Scientist: How does an antibody grip a surface that mixes charged and polar side chains with greasy ones, when burying a polar group costs it its water? The site lies on antibiotic biosynthesis monooxygenase from Acetobacteraceae.

The target sequence is: MMSEPVYLTAIIEVAPQHADQADRAMQDCIAHSRKEKACQRYFIYRDLEKPGRFVANEIWASSEGLDAHSASPHFQALIATLKTLSAKIEIMKVSPIEPQA

The starting antibody Fv is: VH: DVQLQESGPSLVKPSQTLSLTCSVTGDPFNQFINSWIRKFPGNRLEYMGFVGLTGRAKYNPSLKSRISITRDTSKNQYYLDLNSVTTEDTATYYCANQNLRYWGQGTLVTVSA VL: DIVLTQSPATLSVTPGNSVSLSCRASQSIDNLLHWYQQKSHESPRLLIKYASQLLSGIPSRFSGSGSGTDFTLSINSVETEDFGMYFCQQSKDLLYTFGGGTKLEIK

Modelled complex:
């Protein structure tokens, strides 16, 4: 099957006092994720109006590439840290809206 | 604090479909990716497959024509269907998270006429 | 697929002695090898991830080593609670495989 890119947006929330710890864990995961062959985009942003809320935007070359990412040591390390911080995570599989040609 | 629990029938007749449910509580991260594993008499473990983050599943090639793994993220439930069972499918069935850190208690399914 | 061969199949030991369990992969799996313990009537319990990383809560008498194709689980001074089955599992391929297991039993 010809692979199709997978687009993800995630909202991650921790208590405000945990925001810096979450940020540090995310920095390591960002650095390693961007080295993955299938990673086309990997950014995590802080919400400037809600301390402790983060937004991730990701593009993966294929569903298989995303599966490999989710099994990776760096992603698993981030998830473990976020669990200790009682994070809430919402993941949205999304499709880009394209302008009409 | 993560708990997985398998449920379903303990006895299935040959040629029928074995259907199991995995219920996950205590850790919403596990609601996205779930694995099924079985242990045969004689202590051999077989990884059956998983459903990935996109909702697409991947299956052990030895089972791919008979197996379906699906999910309902609103209920935090994962489902295993194994079609056309034989006595060789008698095993203890487990669900687990992606890195196999957390396992259910397992449910013994006997396939017998 | 990646075949994991565990040896010996059965290991009889007197409590207090030390043992080593072997897992050999049919091809290099880097450090993506994990060890589980399964006691009678229990689910598998992850002991060691990535060949050598001991999980929190696992006694320090357990250790793991190896990379590539040859891996070892060591138990220093075996205790009676350690008897049971031990499995290795690879995660190089997302369709995981397990070794055939080693039964650790009292001598």
């Amino acid at each position: 099957m010809m692979s199709e890119p997978v687009y993800l947006t995630a909202i991650i929330e921790v208590a405000p006092q945990h925001a810096d710890q979450a940020d540090r864990a995310m920095q390591d995961c960002i650095a390693h994720s961007r080295k993955e062959k299938a990673c086309q985009r990997y950014f995590i942003y802080r919400d400037l109006e809600k301390p402790g809320r983060f937004v991730a935007n990701e593009i993966w070359a294929s569903s298989e590439g995303l599966d490999a990412h989710s099994a990776s040591p760096h992603f698993q390390a981030l998830i473990a840290t976020l669990k200790t911080l009682s994070a809430k995570i919402e993941i949205m599989k999304v499709s880009p809206i394209e302008p009409q040609a | 604090d993560v708990q997985l629990q398998e449920s379903g029938p303990s006895l299935v007749k040959p040629s029928q479909t074995l259907s199991l449910t995995c219920s996950v509580t205590g850790d919403p991260f596990n609601q996205f990716i779930n694995s099924w594993i079985r242990k045969f008499p004689g202590n051999r473990l077989e990884y059956m497959g998983f459903v990935g983050l996109t909702g697409r599943a991947k299956y052990n090639p030895s089972l791919k024509s008979r197996i379906s793994i699906t999910r309902d993220t609103s209920k935090n439930q994962y489902y295993l269907d194994l079609n056309s069972v034989t006595t060789e499918d008698t095993a203890t069935y487990y669900c687990a998270n992606q890195n196999l850190r957390y396992w259910g208690q397992g449910t013994l399914v006997t396939v017998s006429a | 697929d990646i075949v994991l061969t565990q040896s010996p199949a059965t290991l009889s030991v007197t409590p207090g002695n030390s043992v080593s369990l072997s897992c050999r992969a049919s091809q290099s799996i880097d450090n993506l090898l994990h060890w589980y313990q399964q006691k009678s009537h229990e689910s598998p319990r992850l002991l060691i991830k990535y060949a050598s990383q001991l999980l929190s809560g696992i006694p320090s008498r357990f250790s793991g080593s190896g990379s590539g194709t040859d891996f070892t689980l060591s138990i220093n001074s075996v205790e009676t609670e350690d008897f049971g089955m031990y499995f290795c599992q690879q995660s190089k391929d997302l369709l995981y495989t397990f070794g055939g297991g080693t039964k650790l039993e009292i001598k």

Colleague: Every structure and outcome here is computed, and none is measured. Numbering runs sequentially along each chain. Each variant is made from the best design so far and compared with it.

Scientist: In the model, does heavy N99L, in CDR-H3, tighten or loosen the complex?

Colleague: Neither; the modelled complex is about as stable. Asn99 packs against and hydrogen-bonds to target Gln76, whereas leucine only grazes Gln76 and Ala71. New packing of light Leu32 on target Pro73 may offset the loss. Asn99 stays.

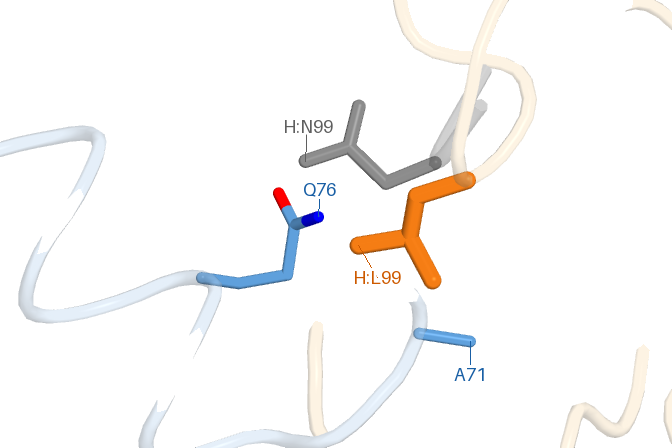
Heavy N99L near target Ala71 and Gln76, with the old side chain gray, the new one orange and target residues blue. Dashes in these pictures mark polar contacts in a single prediction; the text counts only contacts that most of the models share.

Scientist: Rate heavy T54I, in CDR-H2, as a change to binding.

Colleague: Neutral, by prediction. Thr54 packs on target Val6 and Ser63, hydrogen-bonds to Ser63 and makes a backbone hydrogen bond with Lys93. Isoleucine trades those bonds for packing on Val6, Leu66 and Lys93, apparently an even exchange. Thr54 stays.

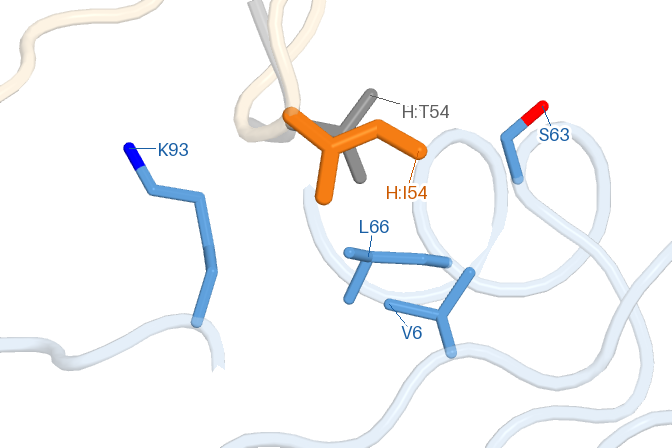
Heavy T54I with target Val6, Ser63, Leu66 and Lys93.

Scientist: Does the heavy Q98W variant, in CDR-H3, lose affinity?

Colleague: Yes, a large loss is predicted. Gln98 hydrogen-bonds to target Ser70 and Gln76 and rests on Ser70 and Ala71. With tryptophan, no reliable binding arrangement emerges. Its rigid double ring may be too bulky here.

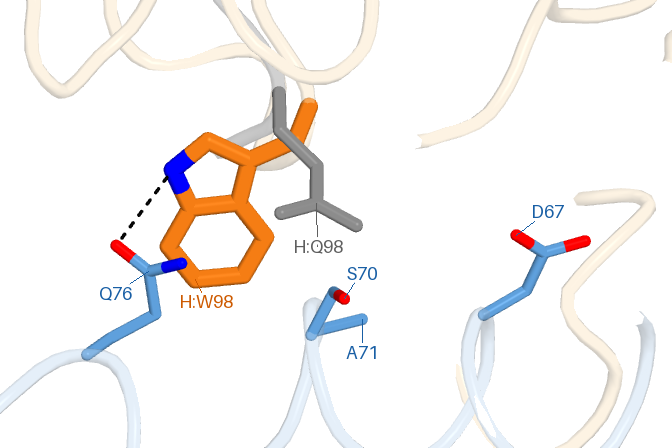
Heavy Q98W with target Asp67, Ser70, Ala71 and Gln76.

Scientist: Briefly: heavy G52N, in CDR-H2, together with heavy Q98M?

Colleague: Predicted binding is badly impaired, and the antibody's placement becomes uncertain. Asparagine adds a side chain where Gly52 just brushes target Asp67, while methionine removes the hydrogen-bonding amide of Gln98. Either or both could be responsible.

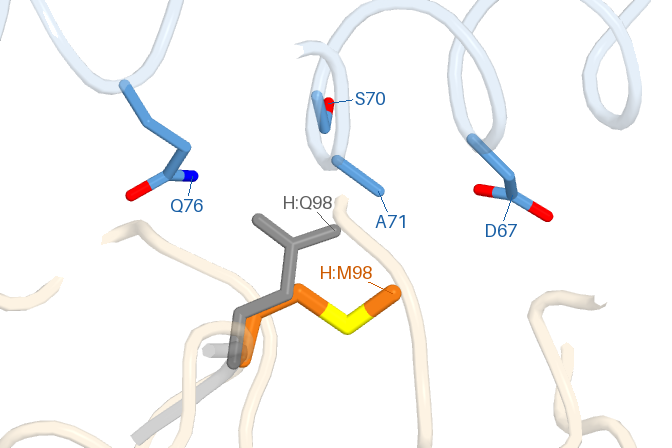
Heavy Q98M with target Asp67, Ser70, Ala71 and Gln76.

Scientist: Explain what light L94Q, in CDR-L3, does to binding.

Colleague: It severely impairs modelled binding. Leu94 lies against target Asp67 and Ala68, and the glutamine variant finds no convincing fit. A polar amide is probably a poor substitute for that nonpolar surface.

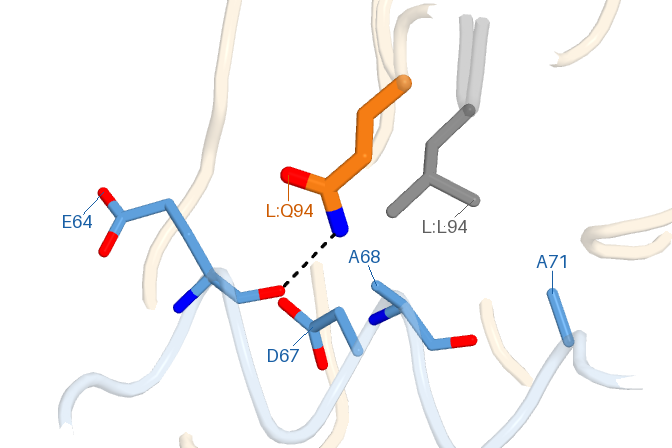
Light L94Q with target Glu64, Asp67, Ala68 and Ala71.

Scientist: Is light L94A a gain or a loss?

Colleague: A large predicted loss, again without a dependable arrangement. Alanine is nonpolar, but its methyl group probably cannot reach target Asp67 and Ala68 as leucine does. Leu94 stays.

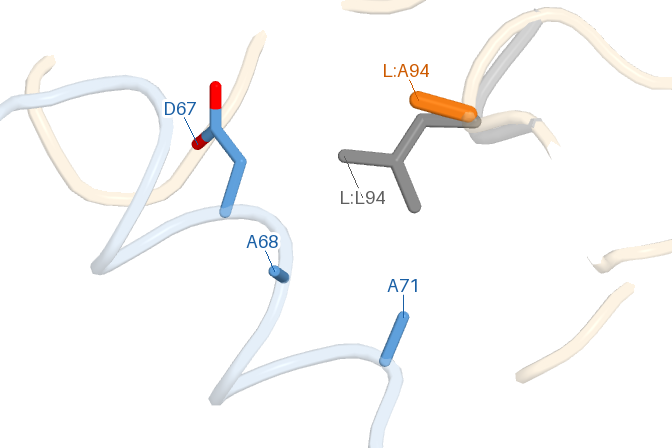
Light L94A overlaid on the earlier design's pose, with target Asp67, Ala68 and Ala71.

Scientist: Does heavy F50L, in CDR-H2, tighten or loosen the complex?

Colleague: It tightens the modelled complex and is carried forward. Phe50 presses on target Asp67, which leucine hardly reaches. Elsewhere, heavy Phe32 gains packing on target Phe75, heavy Ile33 meets Ser70, and heavy Lys58 forms a salt bridge with Glu64. Heavy Arg71 also escapes the like charge of target Lys93. Removing the ring seems to let the interface resettle, although heavy Gln98 gives up its Ser70 bond and Ala71 packing.

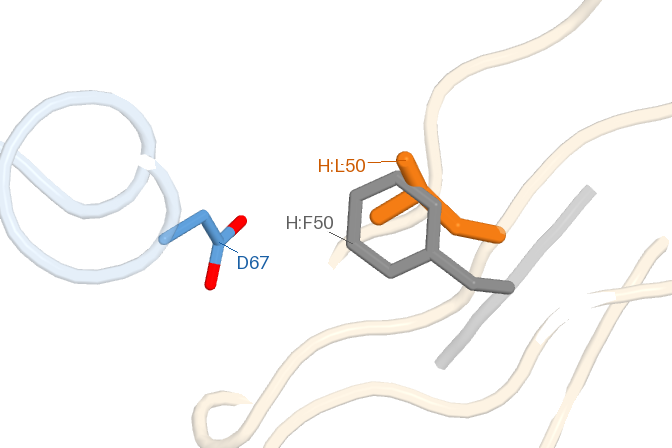
Heavy F50L beside target Asp67.

Scientist: Rate heavy L50V.

Colleague: Very harmful, by prediction. Valine loses even leucine's faint contact with target Asp67. Heavy Ile33 comes off Asp67 and Ser70, and heavy Arg71 again approaches target Lys93. The hydrogen bonds that heavy Gln98 regains evidently do not compensate.

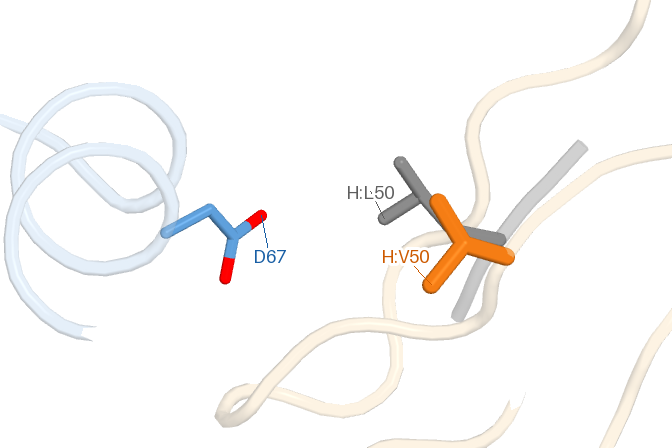
Heavy L50V beside target Asp67.

Scientist: Does the heavy L50T variant lose affinity?

Colleague: Yes, predicted affinity falls sharply. Threonine makes no lasting target contact, heavy Ile33 leaves target Asp67, and heavy Leu53 loses its backbone bond with target Lys93. Like valine, threonine is short and branches at the beta carbon, which may support neighboring residues poorly.

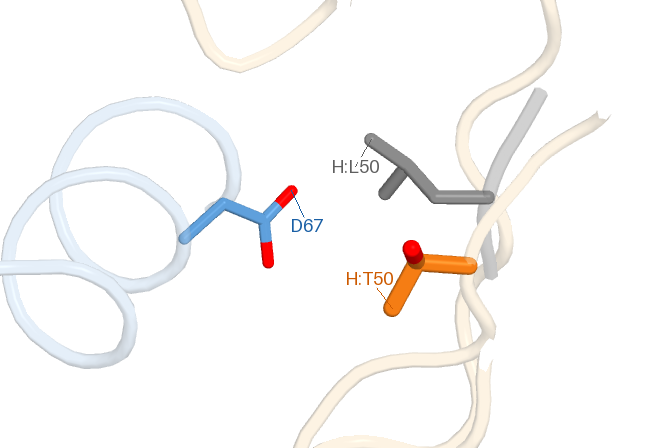
Heavy L50T beside target Asp67.

Scientist: Briefly: heavy L50I with heavy Q98N?

Colleague: The pair greatly impairs predicted binding. Asn98 hydrogen-bonds to the backbone of target Ser70, where Gln98 packed on Gln76. Ile50 has no stable target contact, and heavy Phe32 leaves target Phe75. Isoleucine is also beta-branched, which fits the pattern, but the two mutations cannot be separated. Leu50 and Gln98 stay.

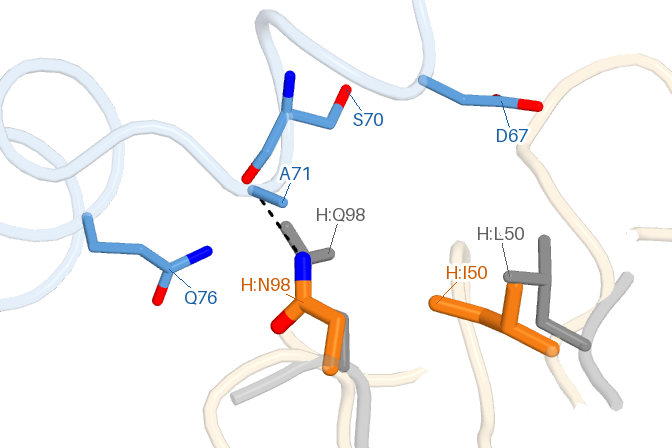
Heavy Q98N and L50I with target Asp67, Ser70, Ala71 and Gln76.

Scientist: Explain what heavy N99R does to binding.

Colleague: It strongly impairs computed binding, leaving no trustworthy placement. Arginine can donate hydrogen bonds, but it may be too long, or its charge too costly to bury, where Asn99 meets target Gln76.

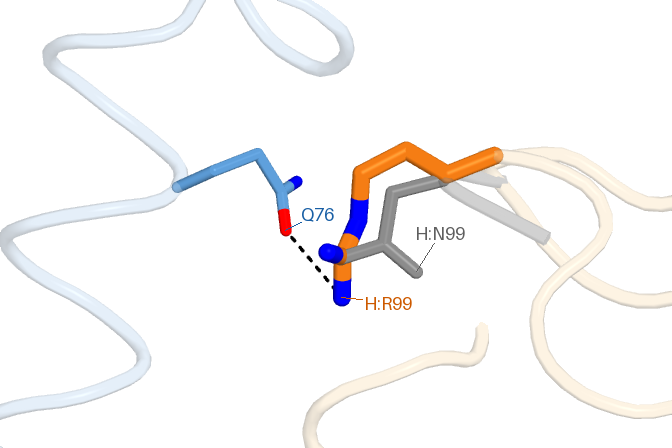
Heavy N99R beside target Gln76.

Scientist: Is light L94F a gain or a loss?

Colleague: A large loss in the model, with no settled fit. Leu94 now packs on target Asp67, where an aromatic ring may be too broad. Since glutamine and alanine also fare badly, both size and nonpolar character seem to matter.

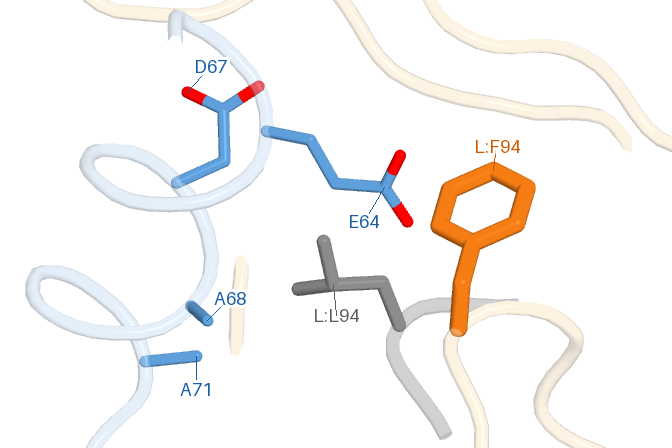
Light L94F overlaid on the earlier design's pose, with target Glu64, Asp67, Ala68 and Ala71.

Scientist: Does heavy R56Y, in CDR-H2, tighten or loosen the complex?

Colleague: It tightens the predicted complex, so Tyr56 is kept. Arg56 packs on target Ser63 without forming a salt bridge to Glu64. Tyrosine packs on both and hydrogen-bonds to Glu64, while heavy Pro28 gains contact with target Ile89. A ring with a polar tip seems more useful than an unpaired charge.

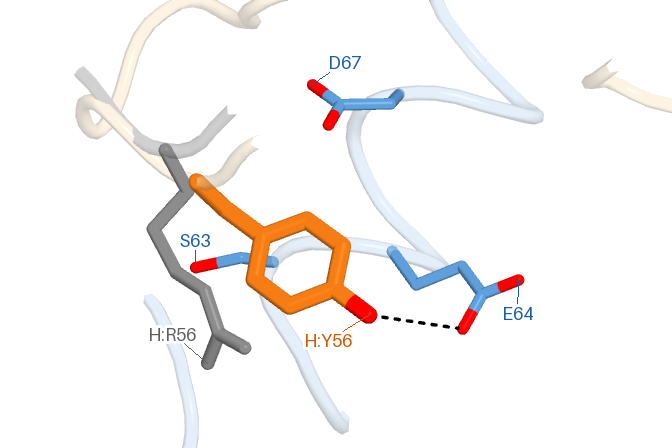
Heavy R56Y with target Ser63, Glu64 and Asp67.

Scientist: Rate heavy N30S, in CDR-H1.

Colleague: Most likely neutral for predicted binding. Asn30 only skims target Lys83 and serine makes no consistent contact, so there seems little to lose. Asn30 stays.

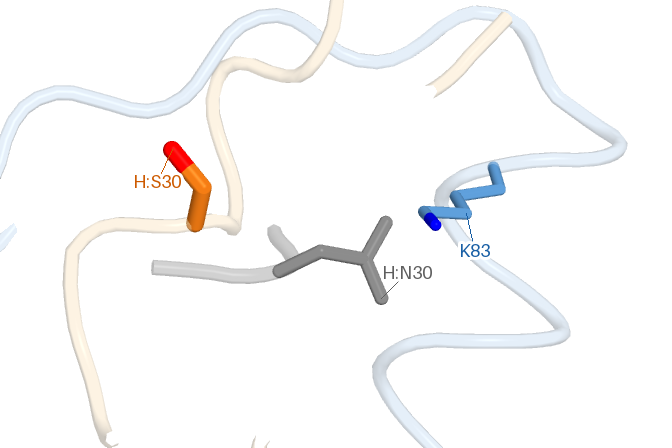
Heavy N30S beside target Lys83.

Scientist: Does the light Y50F variant, in CDR-L2, lose affinity?

Colleague: Yes, predicted affinity drops. Both rings pack on target Pro73, so the contacts do not explain why the hydroxyl matters. Tyr50 stays.

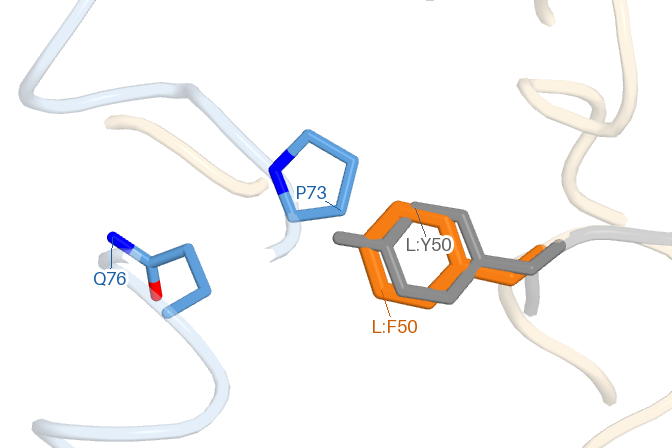
Light Y50F with target Pro73 and Gln76.

Scientist: Briefly: heavy N99G and binding?

Colleague: It impairs it in the model. Glycine loses both the packing and the hydrogen bond with target Gln76, and heavy Pro28 leaves target Ile89. Since leucine is tolerated and arginine is not, moderate size may matter more than that bond.

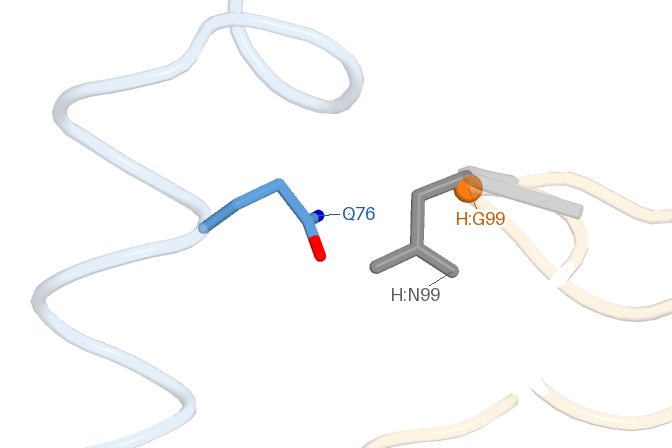
Heavy N99G beside target Gln76.

Scientist: Explain what heavy I33L, in CDR-H1, does together with heavy Q98T.

Colleague: They enhance predicted binding, and both are kept. Leu33 preserves isoleucine's packing on target Asp67 and Ser70. Thr98 only brushes Ser70 and Gln76, giving up glutamine's packing on Gln76. Heavy Asn30 now hydrogen-bonds to target Gln76 and packs on Ile79, though heavy Pro28 leaves Ile89. That rearrangement may explain the gain, but neither mutation can be credited alone.

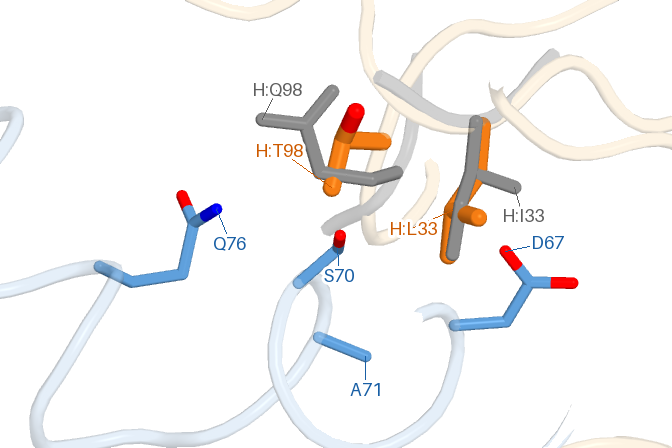
Heavy I33L and Q98T with target Asp67, Ser70, Ala71 and Gln76.

Scientist: Which design is best overall?

Colleague: The one carrying heavy I33L, F50L, R56Y and Q98T. It is predicted to bind far better than the start, with a confidently modelled interface.

Its sequence is: VH: DVQLQESGPSLVKPSQTLSLTCSVTGDPFNQFLNSWIRKFPGNRLEYMGLVGLTGYAKYNPSLKSRISITRDTSKNQYYLDLNSVTTEDTATYYCANTNLRYWGQGTLVTVSA VL: DIVLTQSPATLSVTPGNSVSLSCRASQSIDNLLHWYQQKSHESPRLLIKYASQLLSGIPSRFSGSGSGTDFTLSINSVETEDFGMYFCQQSKDLLYTFGGGTKLEIK

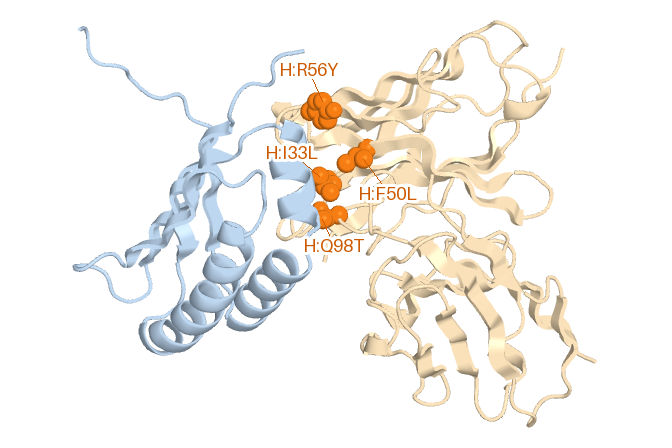
The whole final complex, with the target pale blue, the binder pale orange and side chains that differ from the start as orange spheres.

Scientist: What does this target want from a binder?

Colleague: The predictions favor aromatic cover for its greasy patch, with heavy Phe29 and Phe32 spanning target Phe75, Ile79, Leu82, Ile89 and Ile91. Around target Asp67 they favor leucines at heavy 50 and light 94 and, less certainly, heavy 33. Tyrosines suit heavy 56, against target Ser63 and Glu64, and light 50, against Pro73.

Heavy Asp1 and Lys58 supply opposite charges for target Lys83 and Glu64. Heavy Asn30 bonds to target Gln76, and heavy Asn99 ends up bonded to the Ala71 backbone. Heavy Leu53 covers target Leu66, while heavy 54 accepts threonine or isoleucine.

The predictions argue against short beta-branched residues at heavy 50, tryptophan at heavy 98, arginine or glycine at heavy 99, removing the hydroxyl of light Tyr50, and polar, tiny or aromatic replacements for light Leu94.